Side-chain changes in a minibinder against a NifU domain protein

The starting design is a 65-residue helical minibinder that lays its first two helices against the target, a NIF system FeS cluster assembly NifU N-terminal domain-containing protein.

Target sequence: MYTEKVLDHFQHPRNVGELKDANGVGMVGNAKCGDIMQMFIKVNDDEIIEDVSFKTFGCGAAVATSSMATEMIKGKSVDDALKLSNAAVVEALEGLPPQKLHCSVLAEEAVKAAVEDYRKKKAEKAGEDCTETK

Starting design: PPAFLKLNTRFGYEKYRETGNYDTFRKGFRNMKAELGEAFVRVITQVLREEGDMAVLRRILRALQ

Predicted complex (target, then binder):
């Protein structure tokens, strides 16, 4: 049984779509349930996630957890976003059925993947800057 | 809401095409049908007809029976 919070985030998902100016992109999937999630983040020079969006294919719980997770990390530093736990997402949704708890893990993994992608791209750009004559 | 469901389905189809991961695609559609019923089957049918991929549509509809 889904809570009213889960139904709200499923029926009115926040942050759906793609960011054209994203500098971090993560994609994760769960072979057991068939859910996939792609997360886009825009991290500014202060290491703050100033914008975030997602695309997902999955059940209502996957949509709702992605919607809630993206709301929870928007405006946070990348270090604070990495502290996001699946338990915190479930608590913010006021619970999930036990058979759907794995959906919150997917959201946590997507945040980690997006931040890791951001850091990889930033490290590659820093290497290029070191080779410039300026 | 039908517009979001169409986007969700189209995203899944795109990843299916990119990866060839038929098992993930089928499991996802089965779960969505179990939750949303025949309205979802109509959305899948519409999306896959729009993409022109009748072979995949037939395969998915068989898996959903």
């Amino acid at each position: 049984m889904y809570t009213e919070k889960v139904l709200d985030h499923f029926q009115h998902p926040r942050n759906v779509g793609e960011l054209k100016d994203a500098n971090g992109v993560g994609m994760v999937g769960n072979a057991k349930c068939g859910d996939i999630m792609q997360m886009f983040i825009k991290v500014n020079d202060d290491e703050i996630i100033e914008d975030v969006s997602f695309k997902t294919f999955g059940c209502g719980a996957a949509v709702a957890t992605s919607s809630m997770a993206t709301e929870m990390i928007k405006g946070k530093s990348v270090d604070d976003a990495l502290k996001l736990s699946n338990a915190a997402v479930v608590e913010a949704l006021e619970g999930l059925p036990p058979q759907k708890l794995h959906c919150s893990v997917l959201a946590e993994e997507a945040v980690k993947a997006a931040v890791e992608d951001y850091r990889k791209k930033k490290a590659e750009k820093a290497g290029e800057d070191c080779t410039e004559t300026k | 809401p039908p517009a979001f469901l169409k986007l969700n389905t189209r995203f899944g189809y795109e990843k299916y095409r990119e990866t060839g991961n038929y098992d993930t695609f089928r499991k996802g559609f089965r779960n969505m049908k179990a939750e949303l019923g025949e309205a979802f089957v109509r959305v899948i049918t519409q999306v896959l007809r729009e993409e022109g991929d009748m072979a995949v549509l037939r395969r998915i509809l068989r898996a959903l029976q």

On binder helix 1, Phe4 meets target Pro13 and Val63, while Asn8, Phe11 and Lys15 face the target's strands. Binder helix 2 covers target Phe57 and reaches the loops around Cys33 and Cys59. All structures and effects on binding described here come from computation, not experiment. Each variant is compared with the parent sequence, meaning the best design so far.

1. With Phe4Trp + Thr24Met, does the binder become less sticky toward the target? Result: No, it is predicted to become far stickier. On helix 1, Trp4 keeps target Pro13 and Val63 and adds Phe10, Gln11 and Val16. On helix 2, Met24 reaches beyond target Gly34 to Ile36. Both larger side chains probably bury more nonpolar surface, but neither can be credited alone. Both enter the parent sequence.

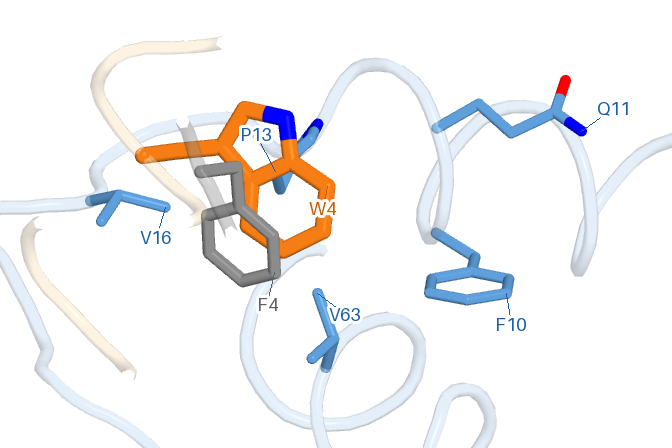
Phe4Trp beside target Phe10, Gln11, Pro13, Val16 and Val63, with the old side chain gray, the new one orange and target residues blue. Each close-up shows one of several predicted models, with close polar atoms joined by dashes; the text counts only contacts that most of the models share.

2. Does Leu7Val cost us anything in binding? Result: No, predicted binding holds. Leu7, on helix 1, rests against target Lys55; valine keeps that contact and adds Val16. Either nonpolar side chain seems adequate, and the parent sequence keeps leucine.

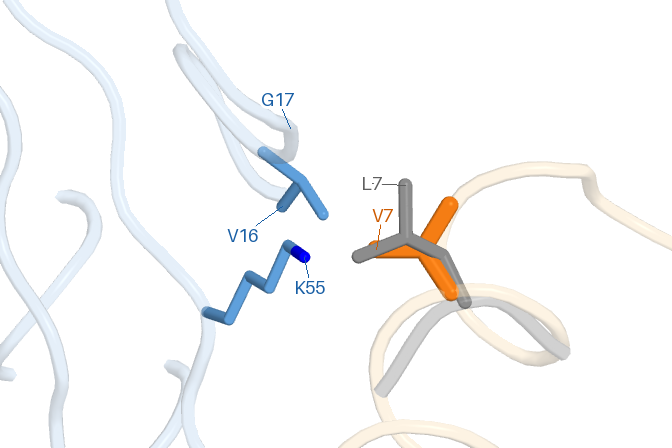
Leu7Val with target Val16, Gly17 and Lys55.

3. Is binding lower or higher after Phe11Tyr? Result: Neither; it is computed to be essentially the same. Binder Phe11 lies across the target's strands, including Ile36, Gln38 and Lys55. Tyrosine adds a hydrogen bond to the target's Gln38 backbone but loses Met27 and Phe57, perhaps an even trade. Phe11 stays.

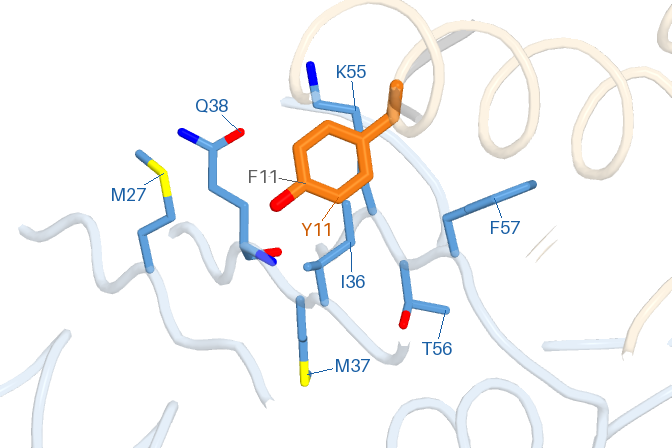
Phe11Tyr with target Met27, Ile36, Gln38, Lys55 and Phe57.

4. Is it true that the Lys15Val variant binds more poorly than the parent sequence? Result: No, it is predicted to bind more strongly. Lys15, on helix 1, touches target Met27 and Ile36, while valine touches only Ile36. An uncharged side chain may suit this greasy patch better. Binder Phe40 also meets target Phe57, though it does so in variants 2 and 3 without benefit. Val15 is carried forward.

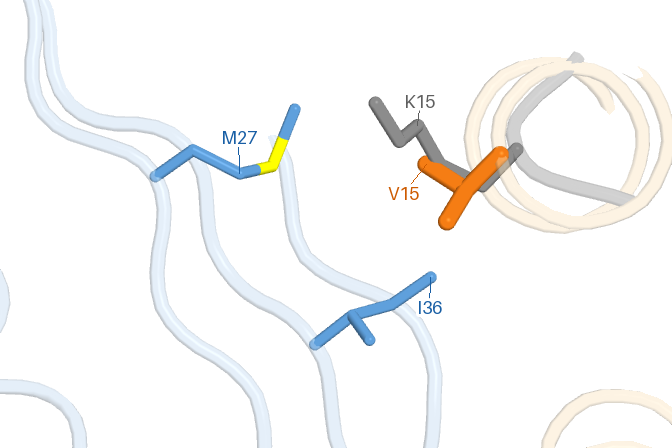
Lys15Val with target Met27 and Ile36.

5. Would the Phe29Tyr variant outcompete the parent sequence for the target? Result: Yes, it is expected to. Either ring on helix 2 only grazes target Phe57, so direct contacts do not explain the gain. Elsewhere, binder Thr9 and Met32 gain contact with target Phe57, and binder Lys27 with target Cys33, suggesting a small shift in fit. Tyr29 is carried forward.

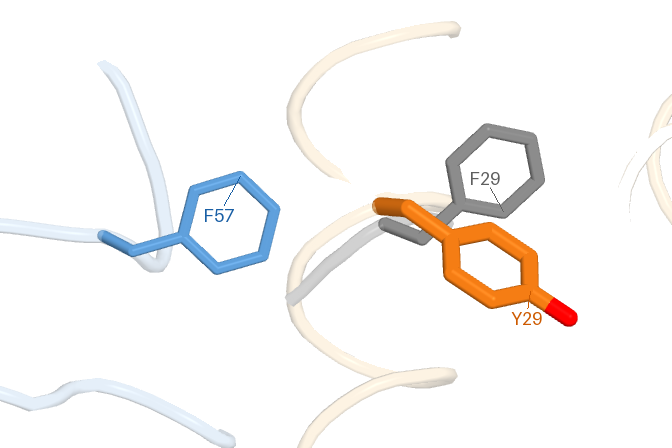
Phe29Tyr with target Phe57.

6. Does binding rise after Met32Glu? Result: No, predicted binding falls sharply. Met32, on helix 2, covers target Phe57, Gly58 and Cys59. Glutamate loses Cys59 and forms hydrogen bonds with the Gly58 backbone, which probably cannot repay the cost of partly burying a charge. Met32 stays.

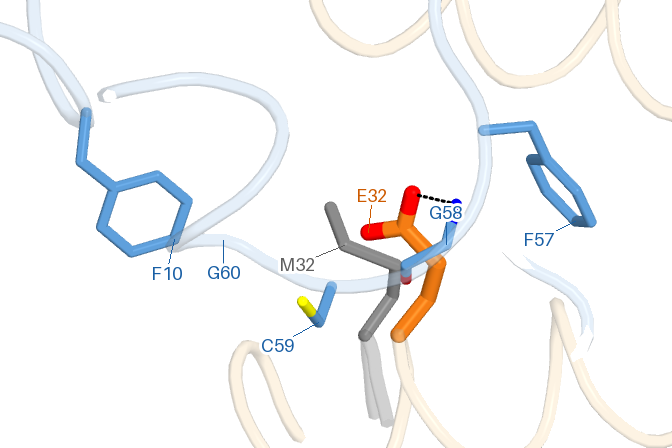
Met32Glu with target Phe10, Phe57, Gly58 and Cys59.

7. With Met32Phe, does the binder become less sticky? Result: No, it is modelled as about equally sticky. The ring keeps methionine's contacts and adds target Val63. Taken with variant 6, this suggests that nonpolar character matters more here than exact shape. The parent sequence is unchanged.

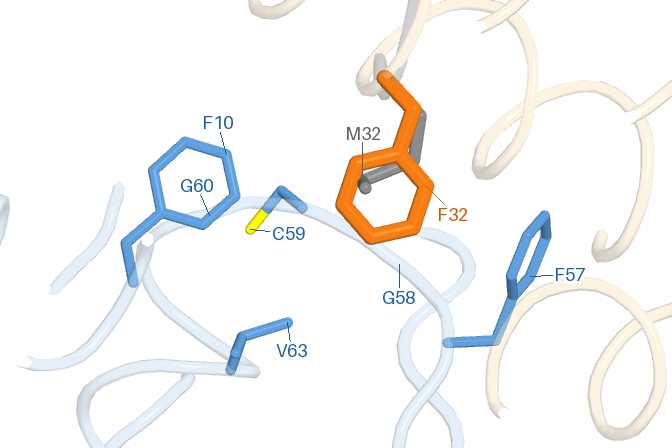
Met32Phe with target Phe57, Gly58, Cys59 and Val63.

8. Does Phe11Gln + Lys27Val cost us anything in binding? Result: Yes, a large loss is predicted. Of the broad strand surface under binder Phe11, glutamine retains only target Lys55. On helix 2, Val27 touches target Gly34 but gives up lysine's contact with Cys33 and its hydrogen bonds to the Ala31 and Lys32 backbone. Either change could contribute, and neither is kept.

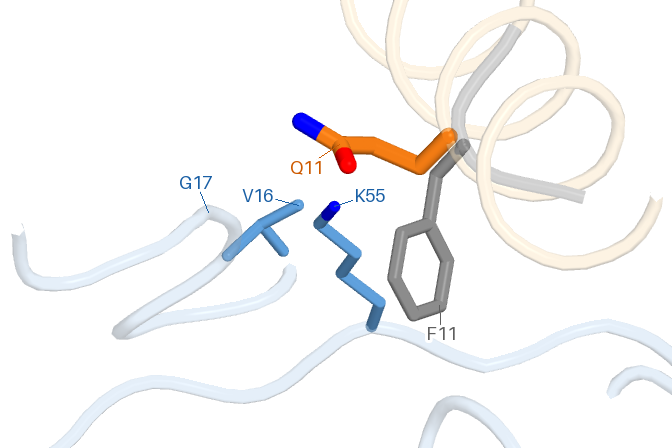
Phe11Gln, with the old binder laid onto the new pose, beside target Val16, Gly17 and Lys55.

9. Is binding lower or higher after Phe11Asn? Result: Much lower, by prediction. Asparagine also holds only target Lys55, abandoning Met27, Ile36, Met37, Gln38 and Thr56. Replacing this ring with a small polar group is damaging by itself, probably because it uncovers the strands. Phe11 stays.

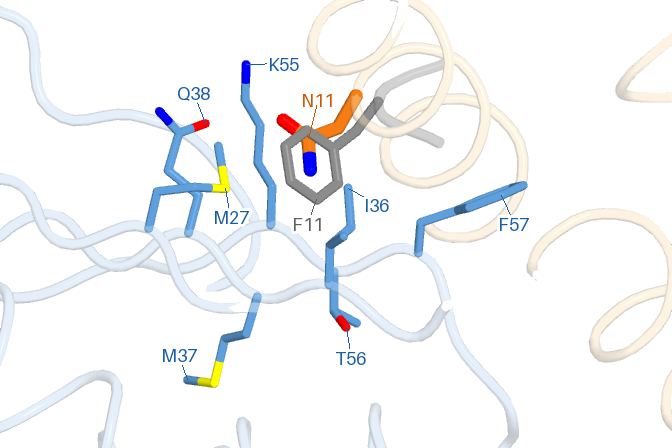
Phe11Asn with target Met27, Ile36, Met37, Gln38, Lys55 and Thr56.

10. Is it true that the Asn8Phe variant binds more poorly than the parent sequence? Result: Yes, far more poorly in the model. Asn8, on helix 1, hydrogen-bonds to the backbone of target Thr56. Phenylalanine reaches further, adding target Val16, Phe54, Lys55 and Val63, but cannot make that bond. It may leave a backbone group unpaired or crowd the interface. Asn8 stays.

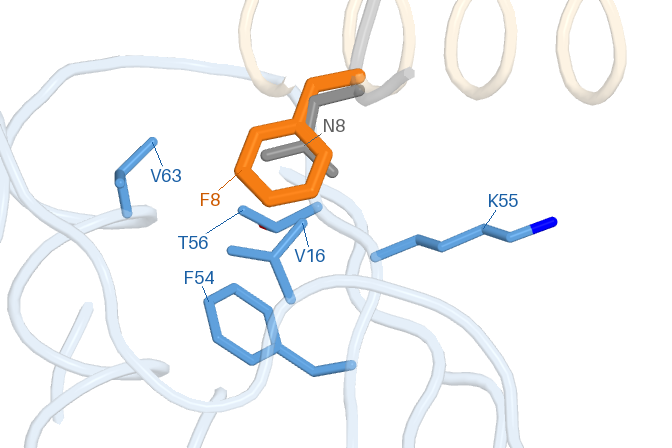
Asn8Phe with target Val16, Phe54, Lys55, Thr56 and Val63.

11. Would the Leu7Glu + Leu36Met variant outcompete the parent sequence? Result: No, it is expected to lose by a wide margin. Binder Leu7 touches target Gly17 and Lys55, and Leu36, on helix 2, touches target Phe10. Neither replacement holds a lasting contact, even though glutamate could in principle pair with Lys55. Lost nonpolar packing is a likely cause, but the blame cannot be divided. Both leucines stay.

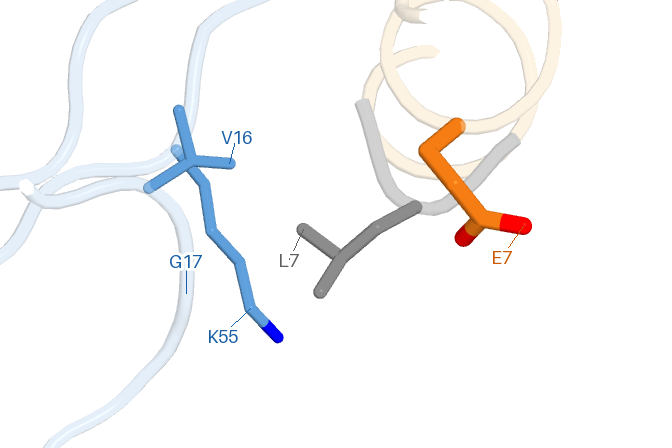
Leu7Glu with target Val16, Gly17 and Lys55.

12. Does binding rise after Glu35Leu? Result: No, computed binding falls. Glu35, on helix 2, hydrogen-bonds to target Tyr2 and the Gly60 backbone and forms a salt bridge with Lys100. Leucine keeps only the contact with target Phe10, so the missing polar bonds probably account for the loss. Glu35 stays.

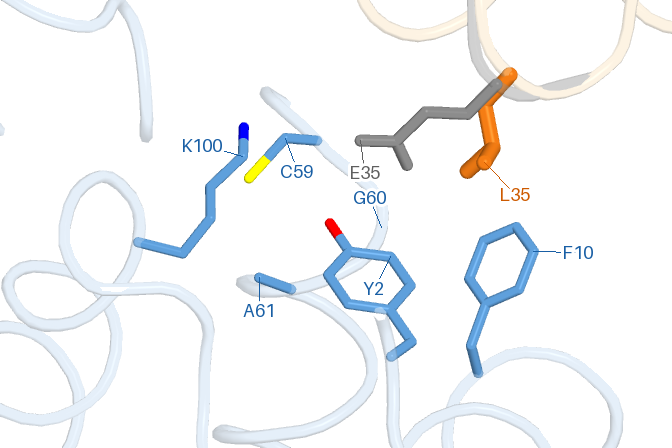
Glu35Leu with target Tyr2, Phe10, Gly60 and Lys100.

13. With Gly28Lys, does the binder become less sticky? Result: Yes, it is predicted to be far less sticky. Gly28, on helix 2, lightly brushes target Gly34, Phe57 and Gly58. Lysine gains a salt bridge with target Asp35 and a hydrogen bond to the Cys33 backbone, yet binder Thr9, Phe11 and Met24 each lose some contact. Its bulk may disturb how the helices sit. Gly28 stays.

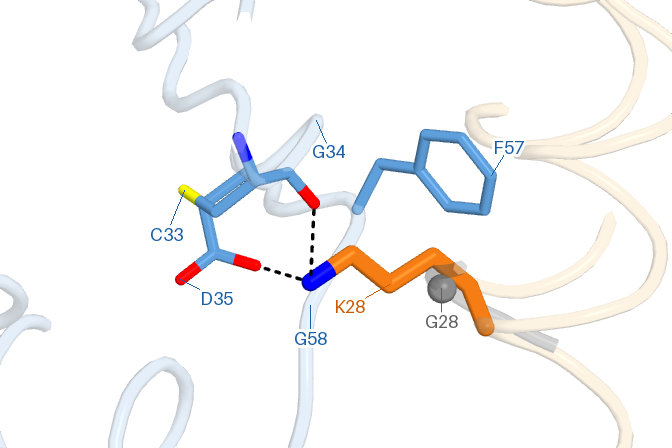
Gly28Lys with target Cys33, Gly34, Asp35 and Phe57.

14. Does Gly28Tyr cost us anything in binding? Result: Yes, modelled binding drops steeply. The ring presses on target Phe57 and Gly58, where glycine makes little contact. Contacts around Phe57 rearrange, and binder Lys27 loses its hydrogen bond to target Ala31. Crowding is again plausible, this time without a charge. The change is dropped.

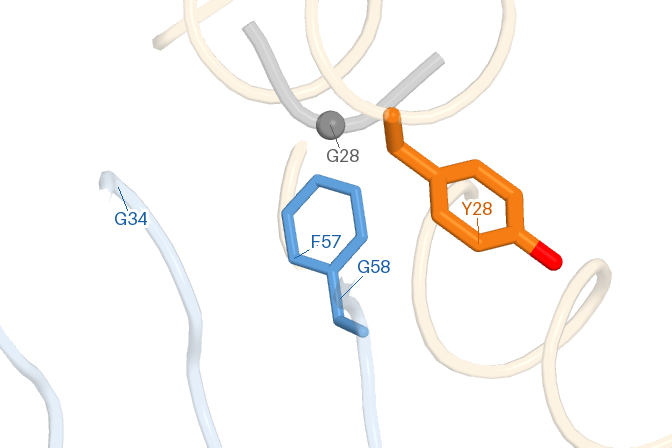
Gly28Tyr with target Gly34, Phe57 and Gly58.

15. Is binding lower or higher after Gly28Leu? Result: It is computed to be much lower. Leucine lies against target Gly34, Asp35, Ile36 and Phe57, but binder Lys27 loses its bonds to the target backbone. Charged, aromatic and aliphatic replacements all fare badly, suggesting that glycine lets the helix approach closely. Gly28 stays.

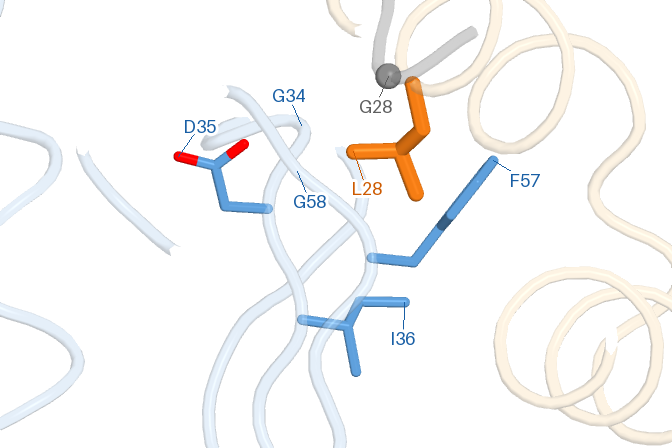
Gly28Leu with target Gly34, Asp35, Ile36 and Phe57.

16. Is it true that the Val15Ile variant binds more poorly than the parent sequence? Result: No, predicted binding is comparable. Isoleucine keeps target Ile36 and adds Met27 without clear benefit. Either branched nonpolar side chain seems to serve, and Val15 stays.

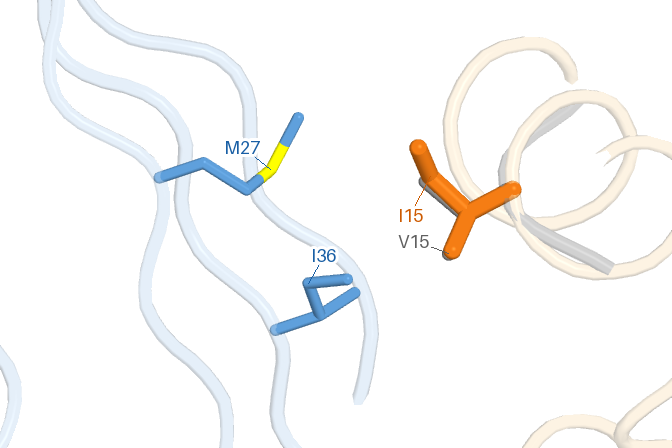
Val15Ile with target Met27 and Ile36.

The best design overall is variant 5, which carries Phe4Trp + Lys15Val + Thr24Met + Phe29Tyr. It is predicted to bind far better than the start, and its interface is modelled with confidence.

Final design: PPAWLKLNTRFGYEVYRETGNYDMFRKGYRNMKAELGEAFVRVITQVLREEGDMAVLRRILRALQ

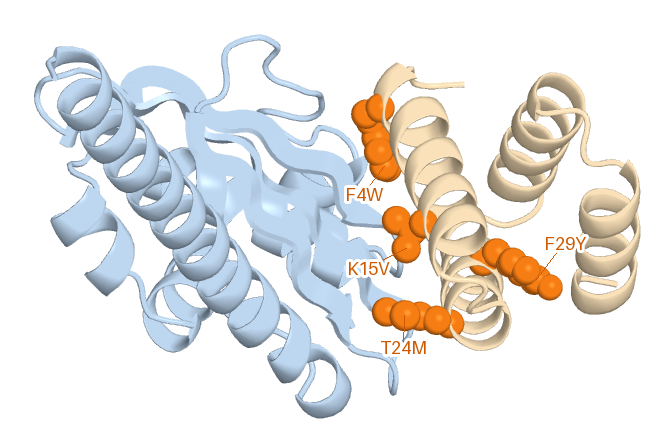
The whole final complex, with the target pale blue, the binder pale orange and side chains that differ from the start as orange spheres.

The predictions favor a binder that covers the target's strands with an aromatic ring at position 11 and valine or isoleucine at 15, and covers target Phe57 with methionine or phenylalanine at 32. They favor binder Trp4 and Met24, tested only together, and Tyr29, whose benefit appears indirect. Leucine or valine serves at 7, and leucine is the safer choice at 36.

Among the binder's polar residues, the predictions favor Asn8 against the target backbone and Glu35 beside target Tyr2 and Lys100. Binder Lys27 may help too, though it is never changed alone. The changes to avoid are polar amides at 11, a negative charge at 32, a bulky ring at 8, a nonpolar residue at 35, and large side chains in place of Gly28, even when they add contacts.